The starting nanobody has no well-defined position on its target, a transcriptional regulatory protein from Granulibacter bethesdensis. All structures and effects here come from a structure prediction model, and real binding may differ.

Target: MHQYEPYPISIPARTSETMTMLDVTADICPMTFVRTRIALDKLPSGALLSVLTAGDEASRNVPQSAAALGHEIIAIEHPQPGQTRILIRRQ

Starting nanobody: QVQLQESGGGLVQPGGSLRLSCAASGDFFGVYPMGWYRQAPGHQRELVAVKRGISSTRYTESVKGRFTISRDNARKMVYLQMNSLKPEDTAVYYCNAESPYIGSPPGDKDDYWGQGTQVTVSS

In silico complex, binder last:
Amino acid sequence: MHQYEPYPISIPARTSETMTMLDVTADICPMTFVRTRIALDKLPSGALLSVLTAGDEASRNVPQSAAALGHEIIAIEHPQPGQTRILIRRQ
Amino acid sequence: QVQLQESGGGLVQPGGSLRLSCAASGDFFGVYPMGWYRQAPGHQRELVAVKRGISSTRYTESVKGRFTISRDNARKMVYLQMNSLKPEDTAVYYCNAESPYIGSPPGDKDDYWGQGTQVTVSS
């Protein structure tokens, strides 16, 4: 039986899956998503990419654009003020 | 930030079909996993179906093969096609936008819910 609460979104710290890390905090749009897409394209289907962004524009644009391409947004975190980490599953 | 409105519920005979619709408004619709839940009187609300990406779809066991969730991001719509309906499918059906945000405040609220649409399967 399923539940409406416990989805795997909340357990990335416990995952045994290989995770690729990408830091685009020094980039400006559109390069932030360009680099994210390149990283996603290099991954096999089902693999995880963690993207660290800085600033409001990238924190909105990266997850929106990845979702528009069909990738799954697993989780979005704010590890520090002004930074956003987006966990993406390559579709 | 996201508002959800269900429609398409009604009274149907066993074996019949209904298509539920959920119209969403607000920004960032495509980022949210979208799903349908249902609640019968005296029971807990239960997941029916959720769609998290193009290929990431999950159904509760009792509806597999009978129900299909789909979404149209351009129109900000989510659908639930319900075939081969049974009396035990009678419930209020709710559209849900699941928040992908983890931890405190900047993620805003947990989930967004519609007001529900009644589905009654009765001879």
């Amino acid at each position: 039986m399923h539940q409406y609460e416990p989805y795997p979104i909340s357990i990335p710290a416990r995952t045994s899956e290989t995770m690729t890390m990408l830091d685009v905090t020094a980039d400006i749009c559109p390069m932030t998503f360009v680099r994210t897409r390149i990283a996603l394209d290099k991954l096999p289907s089902g693999a995880l990419l963690s993207v660290l962004t800085a600033g409001d524009e990238a924190s909105r644009n990266v997850p929106q654009s990845a979702a528009a391409l069909g990738h799954e947004i697993i989780a979005i975190e704010h590890p520090q003020p002004g930074q956003t980490r987006i966990l993406i599953r390559r579709q | 930030q996201v508002q959800l409105q269900e429609s398409g519920g009604g009274l149907v005979q066993p074996g019949g079909s209904l298509r539920l619709s959920c119209a969403a408004s607000g920004d960032f619709f495509g980022v949210y996993p979208m799903g349908w839940y249902r609640q019968a009187p005296g029971h807990q609300r239960e997941l029916v179906a959720v769609k998290r990406g193009i290929s990431s779809t999950r159904y509760t066991e009792s509806v597999k093969g009978r129900f299909t969730i789909s979404r149209d991001n351009a129109r900000k719509m989510v659908y639930l096609q319900m075939n081969s309906l049974k009396p035990e499918d009678t419930a209020v059906y709710y559209c849900n936008a699941e928040s992908p945000y983890i931890g405190s405040p900047p993620g805003d609220k947990d989930d967004y819910w519609g007001q529900g649409t009644q589905v009654t399967v009765s001879s």

Numbering runs sequentially along each chain rather than by an antibody scheme. Mutations are always in the binder, and each candidate is compared with the baseline, the best design so far.

The first candidate combines R52A in CDR2 with I102V in CDR3, trimming two side chains that have no defined contacts. Predicted binding is weaker. The nanobody still has no settled pose, so contacts cannot say why.

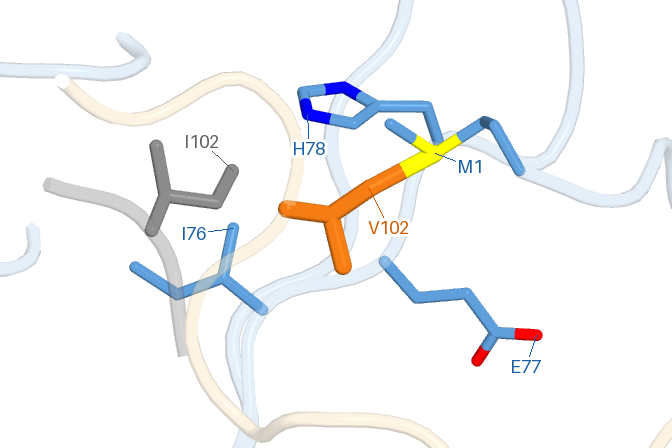
I102V near target I76, E77 and H78, with the old side chain gray, the new one orange and target residues blue. Here and below, any dashes link polar atoms that lie close in one sampled model; the discussion ignores those that don't recur across predictions.

S56E adds negative charge to CDR2, while P100G makes the CDR3 backbone more flexible. Neither old residue has a known partner. Computed binding goes down, and the placement stays uncertain.

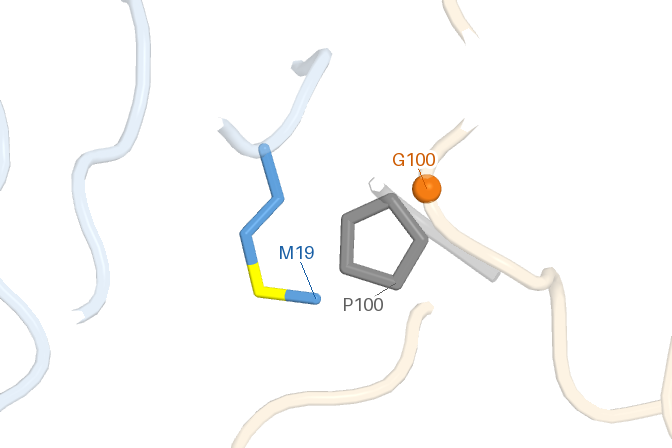
P100G with target M19, the old binder overlaid on the new pose.

Next, G30I gives CDR1 a branched hydrophobic side chain and R58E reverses a CDR2 charge, again at sites without assigned contacts. The calculation disfavors the pair and finds no dependable interface.

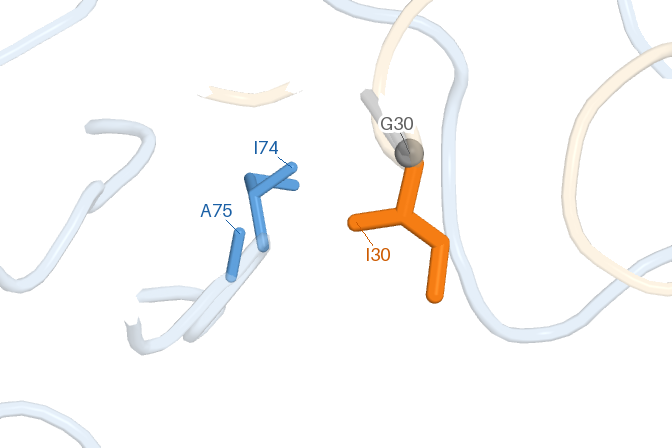
G30I beside target I74 and A75.

G53M and S55D replace two small CDR2 residues, neither with an established contact, with a long nonpolar one and an acid. This is predicted to destabilize the complex, whose geometry remains unresolved.

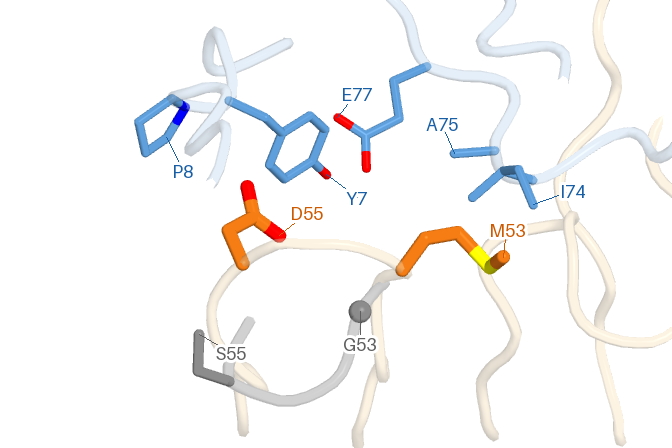
G53M and S55D with target Y7, P8, I74, A75 and E77.

F28V in CDR1 and Y101R in CDR3 remove two aromatic rings with no identified partners. Predicted binding weakens. With neither design reliably docked, the cause is unclear.

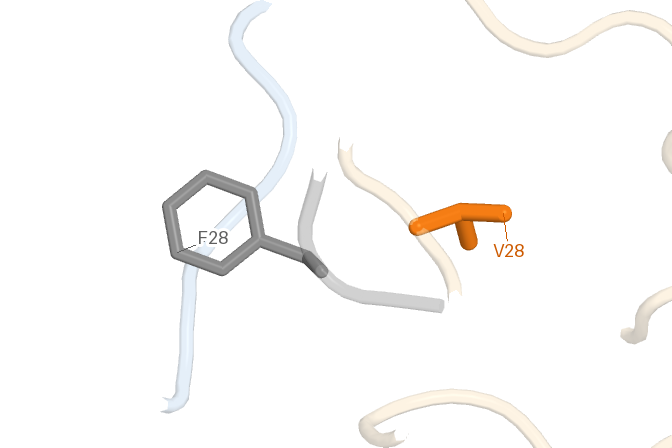
F28V, with no target residue near enough to draw.

V50T and P100T put threonine into CDR2 and CDR3, replacing nonpolar residues whose contacts are undefined. Computed binding drops, and no convincing pose emerges.

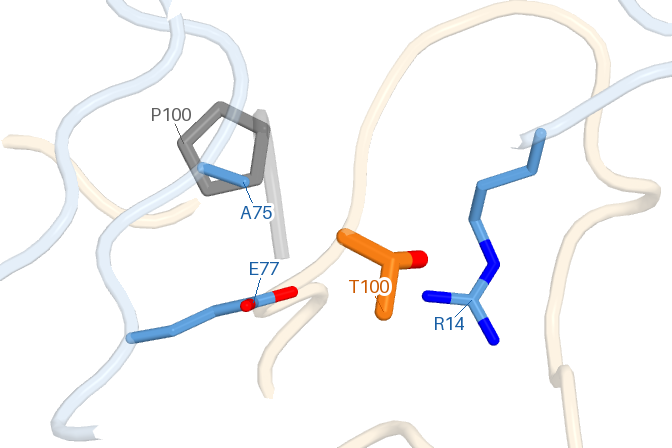
P100T with target R14, A75 and E77.

G53P in CDR2 and G107E in CDR3 restrict the backbone at two glycines with no known contacts. The candidate is disfavored by the calculation, and its position stays ambiguous.

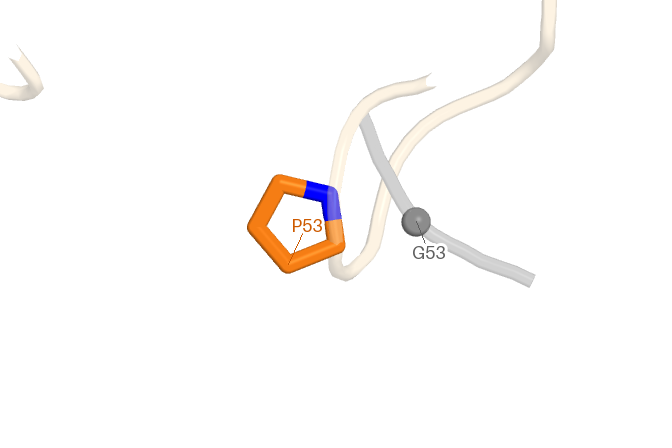
G53P, with no target residue within drawing range.

R52Y and G53S change adjacent CDR2 residues, also without assigned partners, trading a positive charge for a ring and adding a small hydroxyl. Predicted binding is weaker, with no trustworthy contacts to interpret.

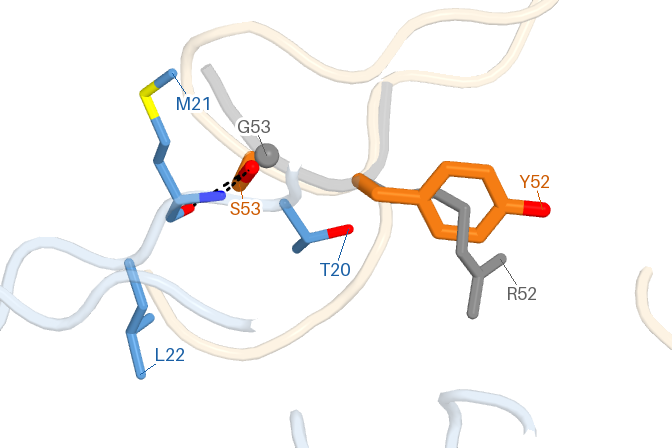
R52Y and G53S near target T20, M21 and L22.

V31A shortens a CDR1 side chain and E98R reverses a charge in CDR3. Neither old residue has a defined contact. Computed binding goes down, and the nanobody remains unplaced.

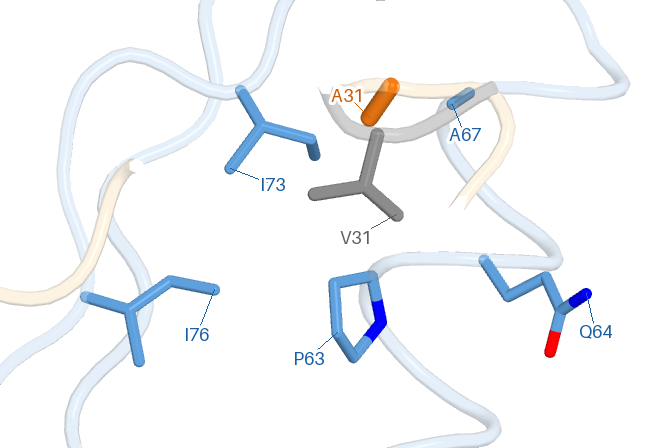
V31A with target P63, Q64, A67, I73 and I76.

S55D and R58I both make CDR2 more negative, at positions with no established partners. The pair is predicted to destabilize the complex. No reliable pose appears, and the starting sequence is still the baseline.

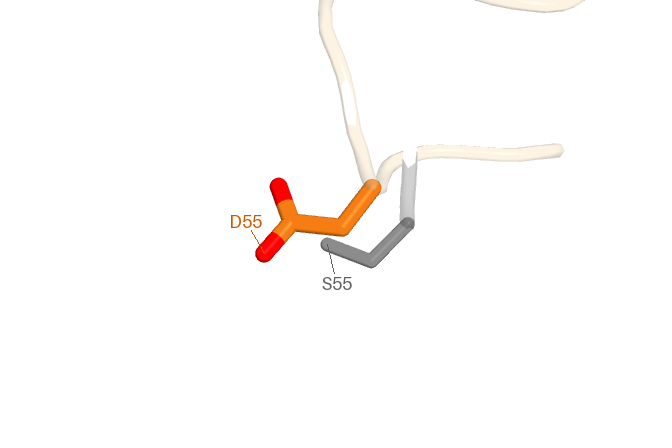
S55D, with no target residue close enough to show.

Now G30L in CDR1 is paired with E98R in CDR3, again replacing residues without defined contacts. Predicted binding is stronger, and both mutations enter the baseline.

A pose now takes shape. Binder L30 rests on target A68 in a helix, while binder R98 lies against E5 and Y7 in the target's N-terminal loop. Leucine offers nonpolar surface that glycine lacks, and arginine plausibly suits the neighborhood of target E5 better than another acid. E98R did not help when paired with V31A, though, so its value may depend on its partners, and neither mutation gets sole credit.

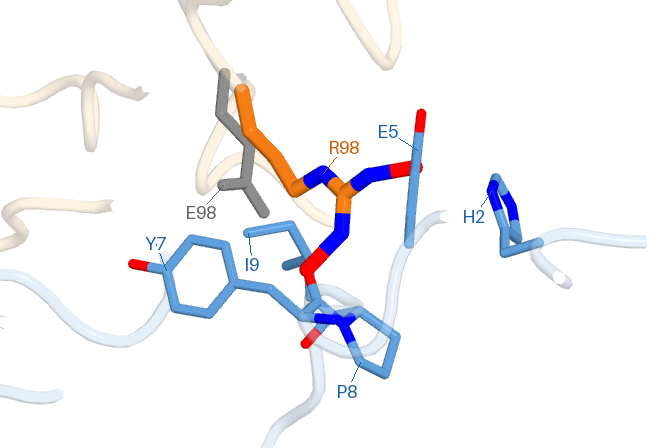
E98R among target H2, E5, Y7, P8 and I9.

The next candidate carries V31D and I54V. Binder V31 packs against target P63, Q64 and I73, where helix meets strand, and binder I54 touches target G70. Computed binding falls sharply, and the defined pose is lost. Putting a carboxylate into a largely nonpolar patch is a likely cost, although the shorter side chain at 54 may contribute.

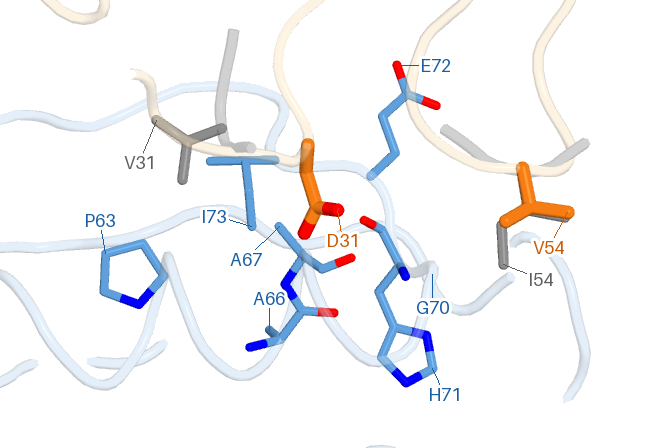
V31D and I54V overlaid on the earlier pose, with target P63, A67, G70, E72 and I73.

L30E and V31L alter the CDR1 pair that covers target A68 and the P63, Q64 and I73 patch. The calculation strongly disfavors them, and the nanobody no longer docks consistently. Glutamate is probably a poor partner for an alanine methyl group, and leucine may not fit where valine does. Alanine, aspartate and leucine at 31 have each appeared in a losing candidate, which hints at a need for both size and hydrophobicity, but none was tested alone.

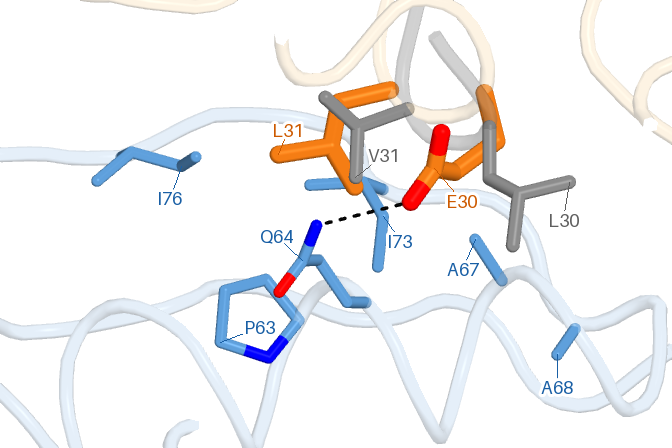
V31L and L30E against target P63, Q64, A67, A68 and I73.

G53R and S56I enlarge two CDR2 residues. Binder G53 only grazes target G70, and binder S56 hydrogen-bonds to target E72. Predicted binding is much weaker, with no clear pose left. Isoleucine cannot make the serine's side-chain hydrogen bond, and arginine may crowd the turn or disturb a backbone shape that glycine allows.

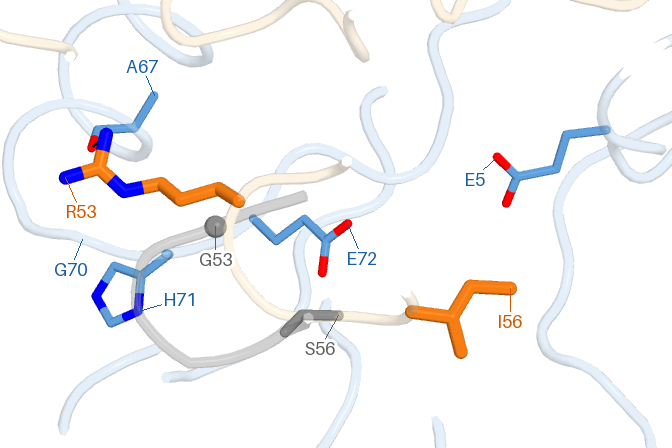
G53R and S56I with target E5, A67, G70, H71 and E72.

F28P and D110Y follow. Binder F28 in CDR1 leans on target R60 and Q64, while binder D110 in CDR3 has no persistent contact. This pair is predicted to stabilize the complex and joins the baseline.

Binder Y110 now packs against target Y7. Binder P28 has no steady partner at this stage, and binder I102 loses its contact with target I11. The new aromatic contact is an appealing explanation, but proline may also help by stiffening CDR1, and the two effects cannot be separated.

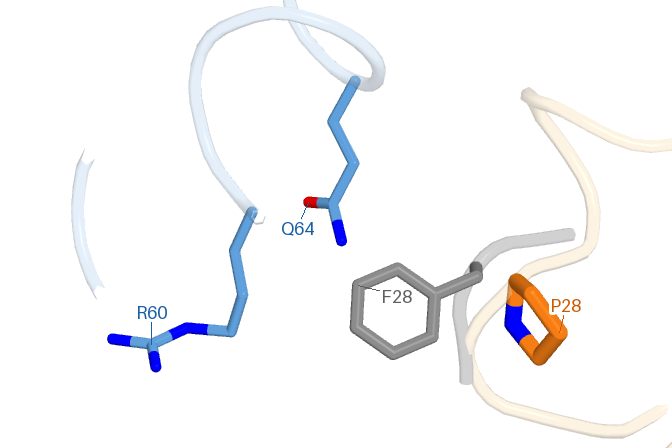
F28P beside target R60 and Q64.

L30I and R98K are both conservative swaps. Binder L30 sits on target A68, and binder R98 packs against target E5 and Y7 while hydrogen-bonding to the backbone of E5 and P6. Computed binding goes down.

Binder I30 actually reaches more of the helix, touching target Q64, A67 and A68, but binder K98 keeps only the packing on Y7. Binder I102 also lets go of target P8, and binder D111 loses its hydrogen bond and packing with target Y7. Positive charge alone is probably not enough at 98, since arginine's flat guanidinium can bridge backbone carbonyls in a way lysine's amine matches poorly. The isoleucine may share the blame.

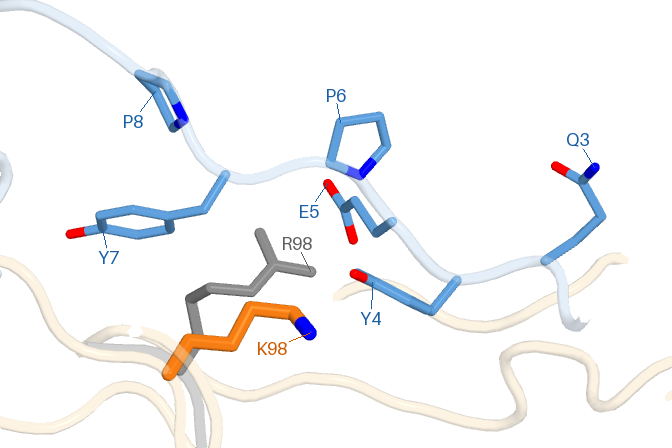
R98K along the target loop from Q3 to P8.

P105Y and P106Y replace consecutive CDR3 prolines, neither of which holds a lasting contact. The calculation favors this candidate, making it the baseline.

Binder Y105 packs on target H78, and binder Y106 covers target I76, E77 and H78, at the end of the strand. Binder I102 gives up contacts with target I9 and A75. The large rings probably reach surface that the prolines left uncovered, though releasing the prolines' backbone constraints could matter too.

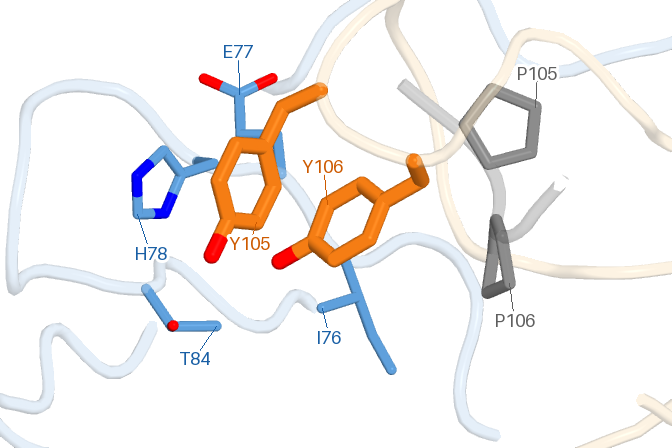
P106Y and P105Y with target I76, E77, H78 and T84.

Then come R58N and Y105I. Binder R58 forms a salt bridge with target E5, and binder Y105 lies against target H78. Predicted binding is weaker.

Binder N58 finds no regular partner, binder I105 hardly reaches H78, and the pose shifts. New hydrogen bonds link binder S55 and S56 to target Q91, and binder Y106 to target H78. However, binder L30 leaves target A68, binder R52 loses its salt bridge with target E5, and binder R98 loses its bond to the E5 backbone. The new bonds apparently do not make up for the loosened hold on E5 and the lost packing.

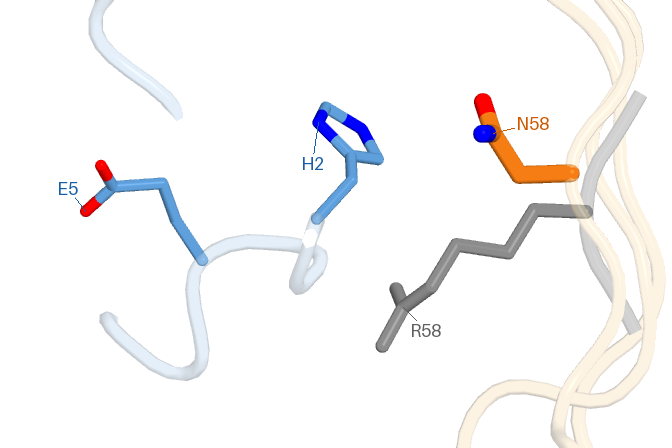
R58N near target H2 and E5.

Another candidate pairs L30E with P100N. Binder L30 contacts target A68, while binder P100 packs on target I73, A75 and I76 and makes a backbone hydrogen bond with I76. Computed binding drops steeply, and the pose dissolves. Both mutations put polar groups against nonpolar surface, and losing proline may also loosen CDR3 along the strand. L30E is common to two large losses, which makes it a suspect without clearing P100N.

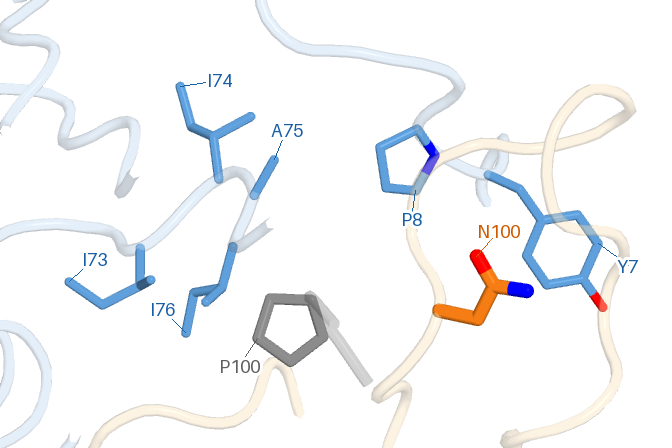
P100N overlaid on the earlier pose, with target Y7, P8 and I73 through I76.

The best design overall carries F28P, G30L, E98R, P105Y, P106Y and D110Y. Its predicted binding is far stronger than the start's, although confidence in the modelled interface is only moderate.

Final nanobody: QVQLQESGGGLVQPGGSLRLSCAASGDPFLVYPMGWYRQAPGHQRELVAVKRGISSTRYTESVKGRFTISRDNARKMVYLQMNSLKPEDTAVYYCNARSPYIGSYYGDKYDYWGQGTQVTVSS

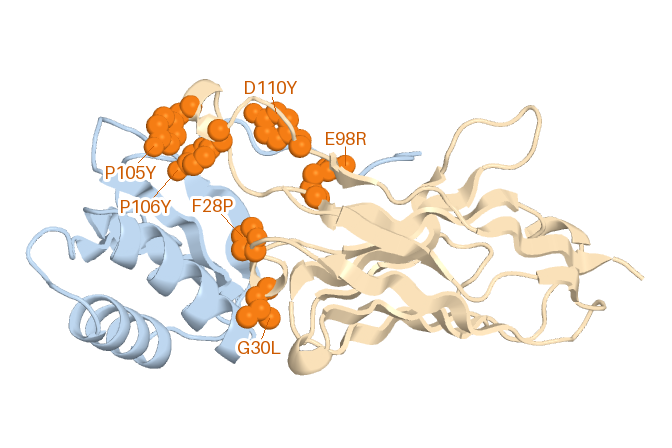
The whole complex, with the target pale blue, the binder pale orange and side chains that differ from the start as orange spheres.

The predictions favor a binder that covers the target's helix, its neighboring strand and its N-terminal loop together. On the helix side, that means nonpolar CDR1 residues: L30 on target A68, V31 on target P63, Q64 and I73, and P28, which in this design touches target Q64. Along the strand, binder P100 and I102 make backbone hydrogen bonds with target I76, Y101 packs on it, and Y105 and Y106 extend aromatic coverage to target H78. Binder I54 adds a backbone bond to target G70.

At the N-terminal loop, the predictions favor arginines around target E5. Binder R52 and R58 form salt bridges with it, R52 also pairs with target E72, and R98 binds the E5 backbone. Target Y7 takes packing from binder R98 and Y110 and a hydrogen bond from D111. The unmutated framework takes part as well, with binder Y37 and W113 against target Y4, and Q44 and L47 hydrogen-bonded to target Q3.

Since every candidate changed two residues, the warnings are inferences. The calculations argue most strongly against acids at binder 30 or 31, a polar replacement for P100, and bulky residues at 53 and 56. They also disfavor candidates that give up the arginines at 58 and 98 or the ring at 105.